# Substitutions at a nanobody's interface with a DUF2922 protein

The target is a DUF2922 family protein from Andreesenia angusta.

Target sequence: MELLRTDLQLEVVLANGEEDKFLIRDVNPEMSDLYVTEMAGIIAETFEIKGQNITRVKDVSIIKTNRVQHELPA

Starting nanobody: QVQLQESGGGLEQAGDSLRLSCAASGLTSSNYRSGWFRQAPGKEREFVAYIYTKIGLTYYTNSVKGRFTISRDNAKNTVYLQMNSLKPEDTAVYYCARLPRSGSITSPENYPYWGQGTQVTVSS

Here is the predicted structure of the unmutated complex.
């Protein structure tokens, strides 16, 4: 099994009450809870989604994409 | 400028509970980052808990997870640290601090605003 990519997905609430997702690609696969906390703060400080401020982080997901190579007979 | 004042410190027995308050005055935002730090005699000031009020985000040092809870009352411009299941190792001067923007939340040198501290002493 080969780990290809680790992504961080935040499920957020916007100022208008709508929910949306914010995806951060290619994060450190050994990402700590501290790192996640600091990243969420930076995102909320610096980003608007569809012109709306982020007002809450509801959930955090780690998405790991793996490749499993199937061996063929020689 | 932000002025911070801790209160609620005291002498407790192991297993007891105590709530610290950090009242802020001056020109402040309803969206802020606040931390609690503590310093035992002869030791460096260490991180305890953090809140970013804009998004309801909290973080705790491992030794207090499940025992301490940081919260806020925006109407009173006050941050609280609820300290349950106190241990002698929690004995320290507790400081509240504010971090005006994103950065390392556990490094005391990143916090430009501090209170004067409140003593918490936990006897066995």
């Amino acid at each position: 099994m080969e780990l290809l990519r680790t992504d961080l997905q935040l499920e957020v609430v916007l100022a208008n009450g709508e929910e949306d997702k914010f995806l951060i690609r290619d994060v450190n696969p050994e990402m700590s809870d501290l790192y996640v906390t600091e990243m969420a703060g930076i995102i909320a400080e610096t980003f608007e989604i569809k012109g709306q401020n982020i007002t809450r982080v509801k959930d955090v997901s780690i998405i790991k994409t793996n490749r499993v190579q199937h061996e063929l007979p020689a | 400028q932000v002025q911070l004042q801790e209160s609620g410190g005291g002498l407790e027995q192991a297993g007891d509970s105590l709530r610290l308050s950090c009242a802020a005055s001056g020109l402040t935002s309803s969206n802020y980052r606040s931390g609690w730090f503590r310093q035992a005699p002869g030791k460096e000031r260490e991180f305890v808990a953090y809140i970013y009020t804009k998004i309801g985000l909290t973080y705790y040092t491992n030794s207090v997870k499940g025992r301490f809870t940081i919260s806020r009352d925006n109407a009173k411009n006050t941050v609280y640290l609820q300290m349950n299941s106190l241990k002698p190792e929690d004995t320290a001067v507790y400081y509240c601090a504010r971090l005006p923007r994103s950065g390392s939340i556990t490094s005391p040198e990143n916090y430009p605003y501090w209170g004067q501290g409140t003593q918490v002493t936990v006897s066995s």

The site runs along a target helix from D33 to E45, where acidic and nonpolar residues mix, and extends to a neighbouring loop and strand, including I54 to V57. None of these nanobodies has been made or assayed; all structures and binding effects are predictions.

Each round modifies the parent sequence, meaning the best design so far, and is compared with it. Substitutions are always in the binder.

## Round 1: R33I

Q: Binder R33, in CDR1, forms a salt bridge with target E45. What does isoleucine do here?

A: Predicted affinity decreases sharply, and no reliable binding pose emerges. A likely reason is that isoleucine offers the nearby carboxylate no polar partner.

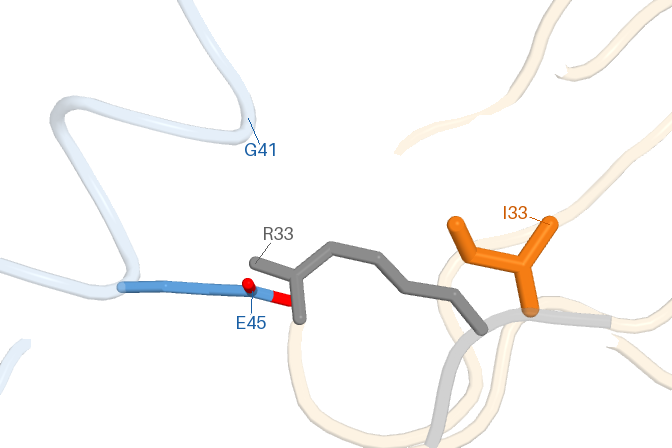
R33I beside target G41 and E45, with the old side chain gray, the new one orange and target residues blue. Dashes in these pictures mark polar contacts in a single prediction; the text goes by what most predictions agree on, which may be fewer bonds.

## Round 2: I55T

Q: Binder I55, in CDR2, rests against target A44, I54, T55, R56 and V57. How does threonine compare?

A: Predicted affinity decreases, and the pose is uncertain. With these binder neighbours, the smaller, more polar residue may give up packing without compensation.

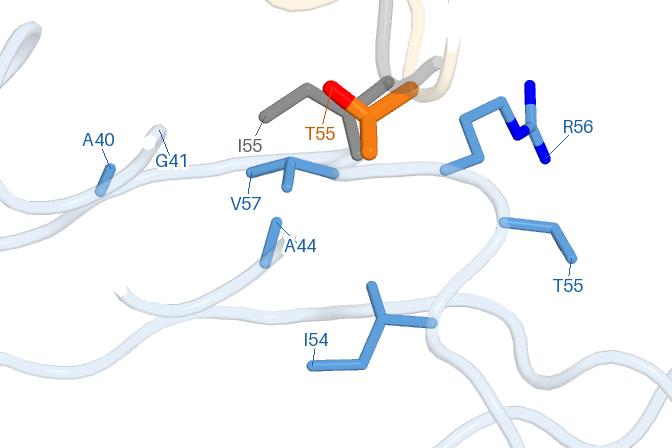
I55T among target A44 and I54 to V57.

## Round 3: S104R/T106I

Q: In the binder's CDR3, S104 grazes target E38 and T106 lies against target L34. What follows from arginine and isoleucine?

A: Predicted affinity increases, and both substitutions enter the parent sequence. R104 packs against target E38, while I106 keeps the contact with target L34. Binder S102 gains packing and a hydrogen bond to the backbone at target G41, though binder K54 loses its bond to the backbone of target A44. A positive charge near glutamate and a nonpolar group against leucine both plausibly help, but their effects cannot be separated.

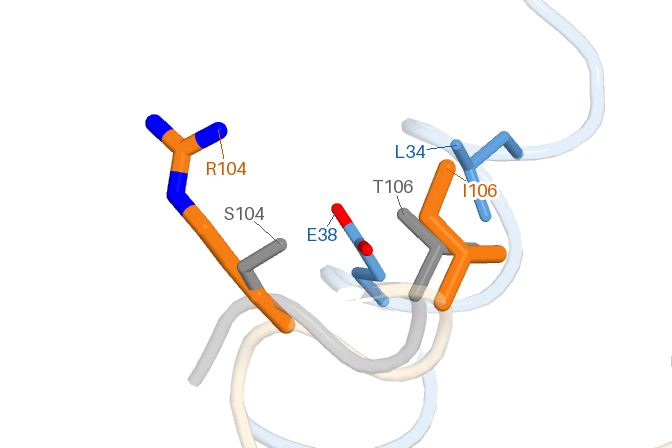
S104R/T106I with target L34 and E38.

## Round 4: R101K/I105R

Q: Also in CDR3, binder R101 brushes target E45. Binder I105 packs against target L34 and E38, and its backbone hydrogen-bonds to the latter. What if they become lysine and arginine?

A: There is a large decrease in predicted affinity, with no dependable pose. Placing a charge against target L34 may be costly, although R101K could also contribute.

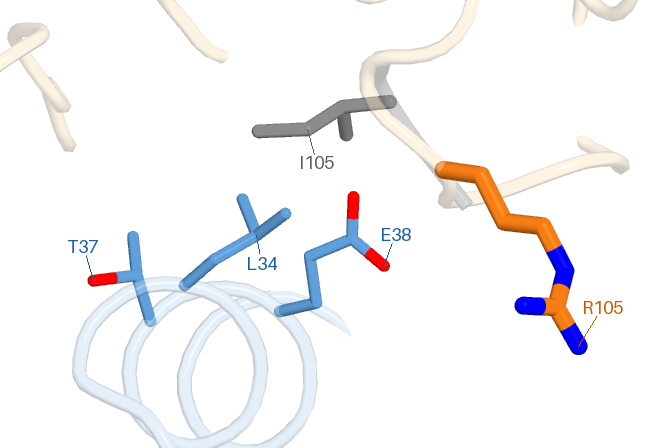
I105R near target L34, T37 and E38.

## Round 5: G103N/I105T

Q: Binder G103, in CDR3, lightly touches target E38 and I42, while I105 covers target L34 and E38. How do two polar replacements fare?

A: Predicted affinity decreases. N103 stays at the margin. T105 keeps the backbone hydrogen bond to target E38 and adds one through its side chain, but loses isoleucine's packing. Binder I55 also loses contact with target R56 and V57. The new bond may be too little to repay the lost packing.

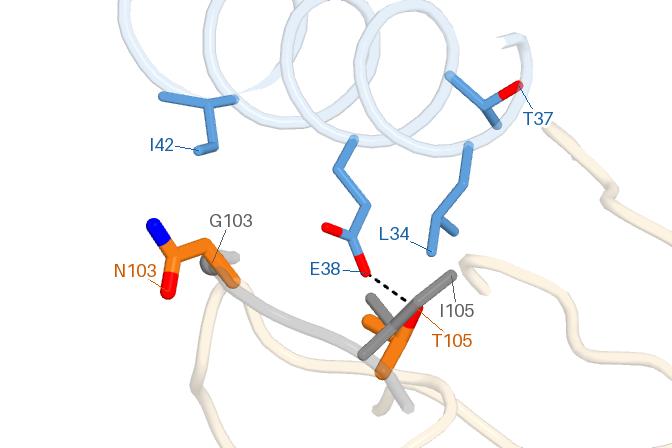
G103N/I105T alongside target L34, T37, E38 and I42.

## Round 6: R33E/Y59W

Q: Binder R33 pairs with target E45, and Y59 in CDR2 lies across target D33, L34 and T37. What comes of reversing the charge and enlarging the ring?

A: Predicted affinity decreases steeply, and the binder cannot be placed with confidence. Repulsion from target E45 is a plausible cause, as is tryptophan's bulk.

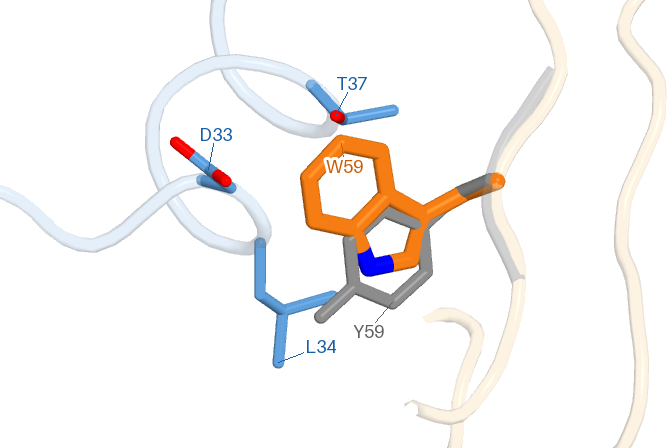
Y59W by target D33, L34 and T37, with the variant overlaid on the earlier pose.

## Round 7: I55T

Q: With S104R/T106I in place, binder I55 contacts target A44, R56 and V57, sharing a backbone-to-backbone hydrogen bond with V57. What does threonine do in this background?

A: The decrease in predicted affinity is large, and no trustworthy pose results. This arrangement apparently still depends on isoleucine's nonpolar bulk.

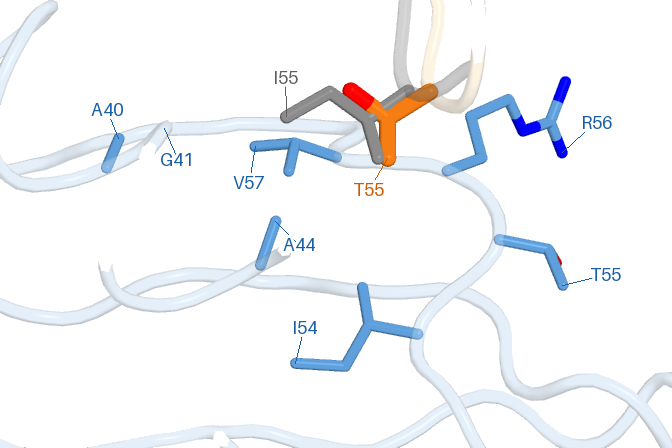
I55T with target A40, G41, A44 and I54 to V57.

## Round 8: Y59W/R104L

Q: Binder Y59 meets target D33, L34 and T37, and R104 leans on target E38. What happens with tryptophan and leucine?

A: Predicted affinity decreases greatly, leaving the pose unresolved. Y59W has now appeared in two poor variants, which suggests crowding but does not isolate it. Removing the positive charge beside target E38 could matter too.

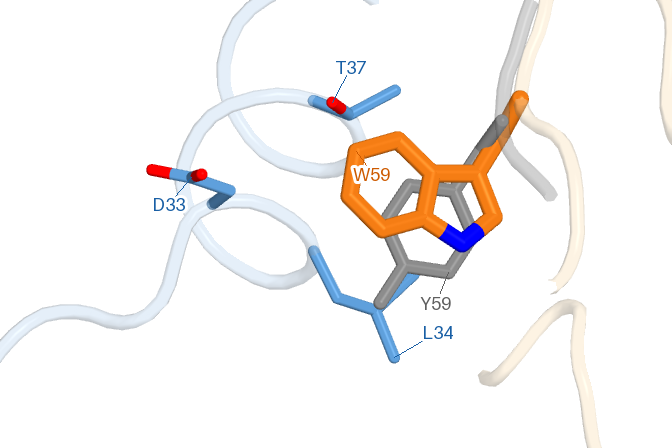
Y59W next to target D33, L34 and T37.

## Round 9: I106F

Q: Binder I106 sits against target L34. How does phenylalanine, another hydrophobic residue, compare?

A: It brings a sharp decrease in predicted affinity, without a reliable pose. Shape probably matters here, since a broad, rigid ring may not fit where a branched side chain does.

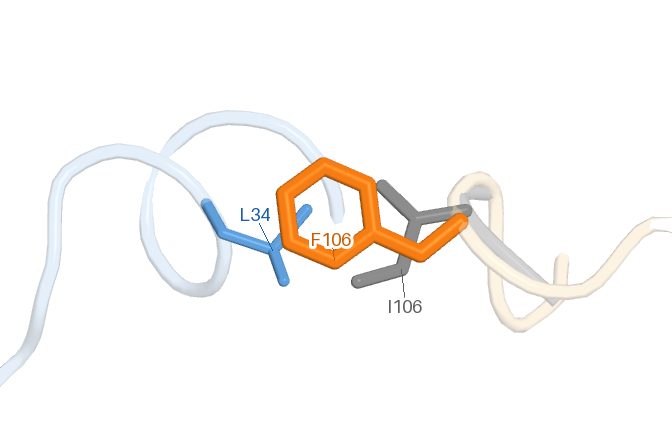
I106F beside target L34.

## Round 10: L57F/I105S

Q: Binder L57, in CDR2, touches target A40, and I105 touches target L34 and E38. What if the first grows and the second shrinks?

A: Predicted affinity decreases markedly, and the new contacts cannot be read with confidence. Phenylalanine may crowd the helix, serine may leave target L34 poorly covered, or both.

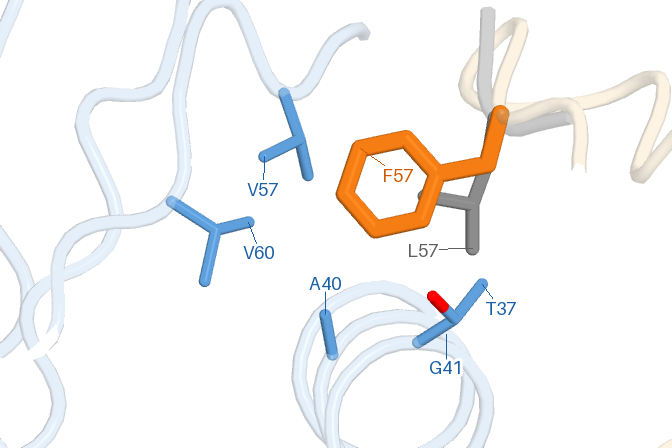
L57F among target T37, A40, G41, V57 and V60.

## Round 11: R33E/S102V

Q: Binder R33 forms its salt bridge with target E45. S102, in CDR3, hydrogen-bonds to that glutamate and the backbone of target G41, and packs against target G41 and I42. What do glutamate and valine change?

A: Predicted affinity decreases heavily, with no settled pose. Both substitutions plausibly disfavor target E45, one by adding a like charge and the other by removing a hydroxyl partner.

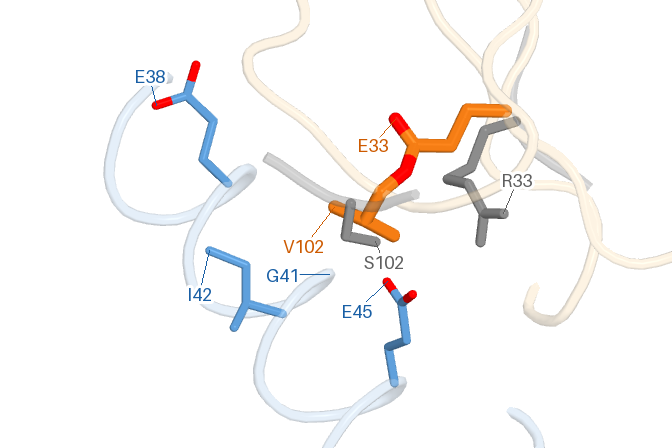
R33E/S102V near target E38, G41, I42 and E45, with the variant overlaid on the earlier pose.

## Round 12: Y52D/I105V

Q: Binder Y52, in CDR2, lies over target G41, and I105 over target L34 and E38. What is the effect of aspartate and valine?

A: A large decrease in predicted affinity follows, and the pose is doubtful. Aspartate brings negative charge toward an acidic helix, while valine shortens a packing side chain. Either could be responsible.

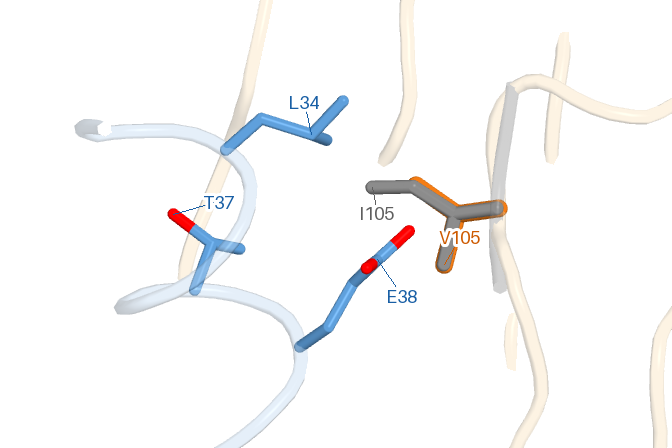
I105V with target L34, T37 and E38.

## Round 13: I55S/I106F

Q: Binder I55 contacts target A44, R56 and V57, and I106 contacts target L34. How do serine and phenylalanine fare together?

A: Predicted affinity decreases, and the binder shifts. S55 now meets target N53, and F106 meets target T37. Binder L57 moves from target A40 to A44 and E45, binder Y52 leaves target G41, and binder Y50 hydrogen-bonds to target E45. The new contacts seem not to make up for the old.

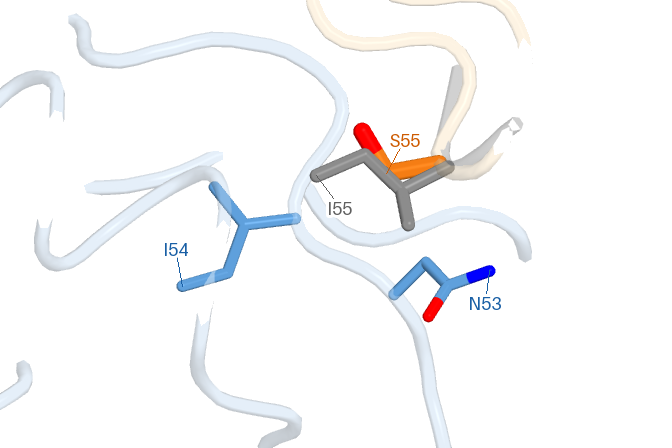
I55S by target N53 and I54, with the old binder overlaid on the new pose.

## Round 14: R33N

Q: Binder R33 still holds its salt bridge with target E45. What happens with short, neutral asparagine?

A: Predicted affinity increases, so R33N joins the parent sequence. N33 has no consistent contact with the target. Binder K54 regains its hydrogen bond to the backbone of target A44, and binder Y50 reaches target T37. Binder I55 gains target I54 but loses its backbone bond with target V57.

The salt bridge is evidently dispensable. A small polar residue may suit the acidic surroundings while letting CDR2 settle, though its own contacts do not explain the gain.

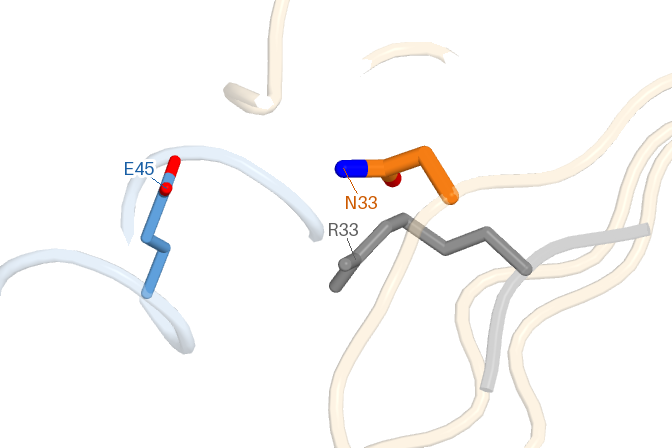
R33N beside target E45.

## Round 15: Y52Q/I55T

Q: Binder Y52 rests on target G41, and I55 now touches target A44, I54, T55 and R56. What do glutamine and threonine bring?

A: They give an increase in predicted affinity, and both are carried forward. Q52 hydrogen-bonds to the backbone of target G41 and to target E45, against which it also packs. Binder T55 lies along target I54 to V57 and restores the backbone bond with V57.

Glutamine's amide can donate hydrogen bonds without adding negative charge, which probably suits this helix. Since I55T alone is unfavorable in earlier backgrounds, Q52 may outweigh its cost, or Q52 and N33 may help threonine fit.

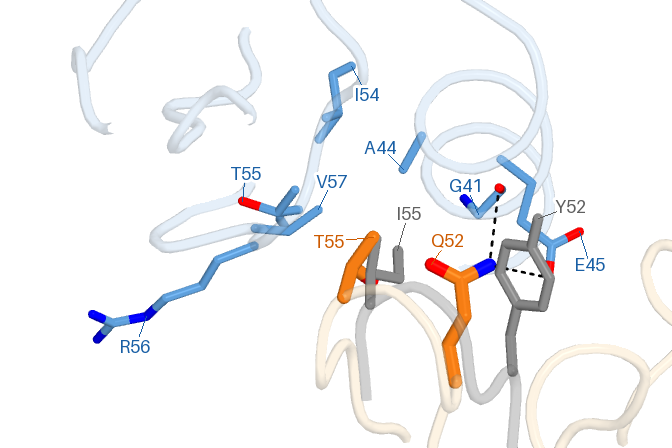
Y52Q/I55T with target G41, A44, E45 and I54 to V57.

## Round 16: T55M/R101K

Q: Binder T55 lines target I54 to V57. Binder R101 now packs against target E45, forming a salt bridge and a hydrogen bond to its backbone. How do methionine and lysine compare?

A: Predicted affinity decreases sharply, and the parent sequence stands. M55 keeps the backbone bond with target V57, but its packing moves to target A44 and E45. K101 scarcely reaches target E45, and binder Q52 loses its bond to target G41. Lysine may lack the reach and bonding geometry of arginine, though the lost strand packing could matter as much.

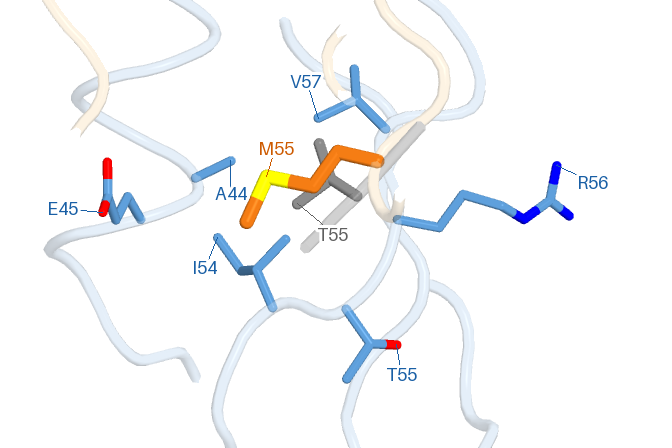
T55M among target A44, E45 and I54 to V57.

## The resulting design

The best design carries R33N/Y52Q/I55T/S104R/T106I. Its predicted affinity is far higher than at the start, and its interface is modelled with moderate confidence.

Final sequence: QVQLQESGGGLEQAGDSLRLSCAASGLTSSNYNSGWFRQAPGKEREFVAYIQTKTGLTYYTNSVKGRFTISRDNAKNTVYLQMNSLKPEDTAVYYCARLPRSGRIISPENYPYWGQGTQVTVSS

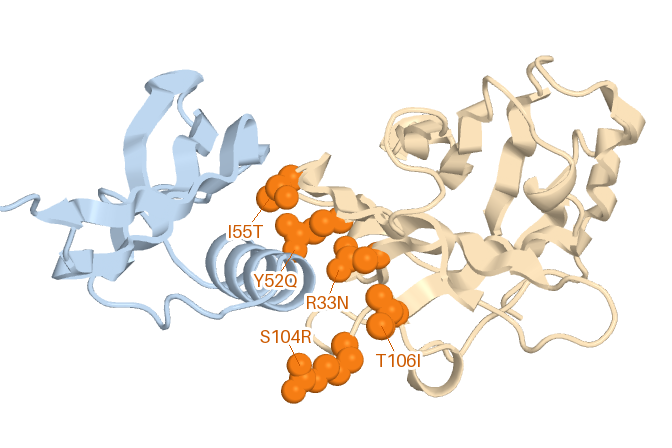
The final complex, with the target pale blue, the binder pale orange and side chains that differ from the start as orange spheres.

## What this target wants

Around target E45, the predictions favor hydrogen-bond donors. Binder N33, Q52, R101 and the backbone of S102 all engage it in the final model, while K54 bonds to the target backbone at A44 and E45. Isoleucine at binder position 33 is disfavored, as are the paired substitutions that include an acid at 33 or 52, or lysine at 101.

Around target L34, T37 and E38, they favor close nonpolar packing from binder L57, Y59, I105 and I106, with arginine at 104 near the acid. Variants with bulkier aromatics at 57, 59 or 106, or with replacements for I105, all fare worse, although only I106F is tested alone.

Along the target strand, they favor a branched residue at binder position 55 that packs closely and allows backbone pairing with target V57. Isoleucine serves in the earlier backgrounds, and threonine is supported only in the company of N33 and Q52.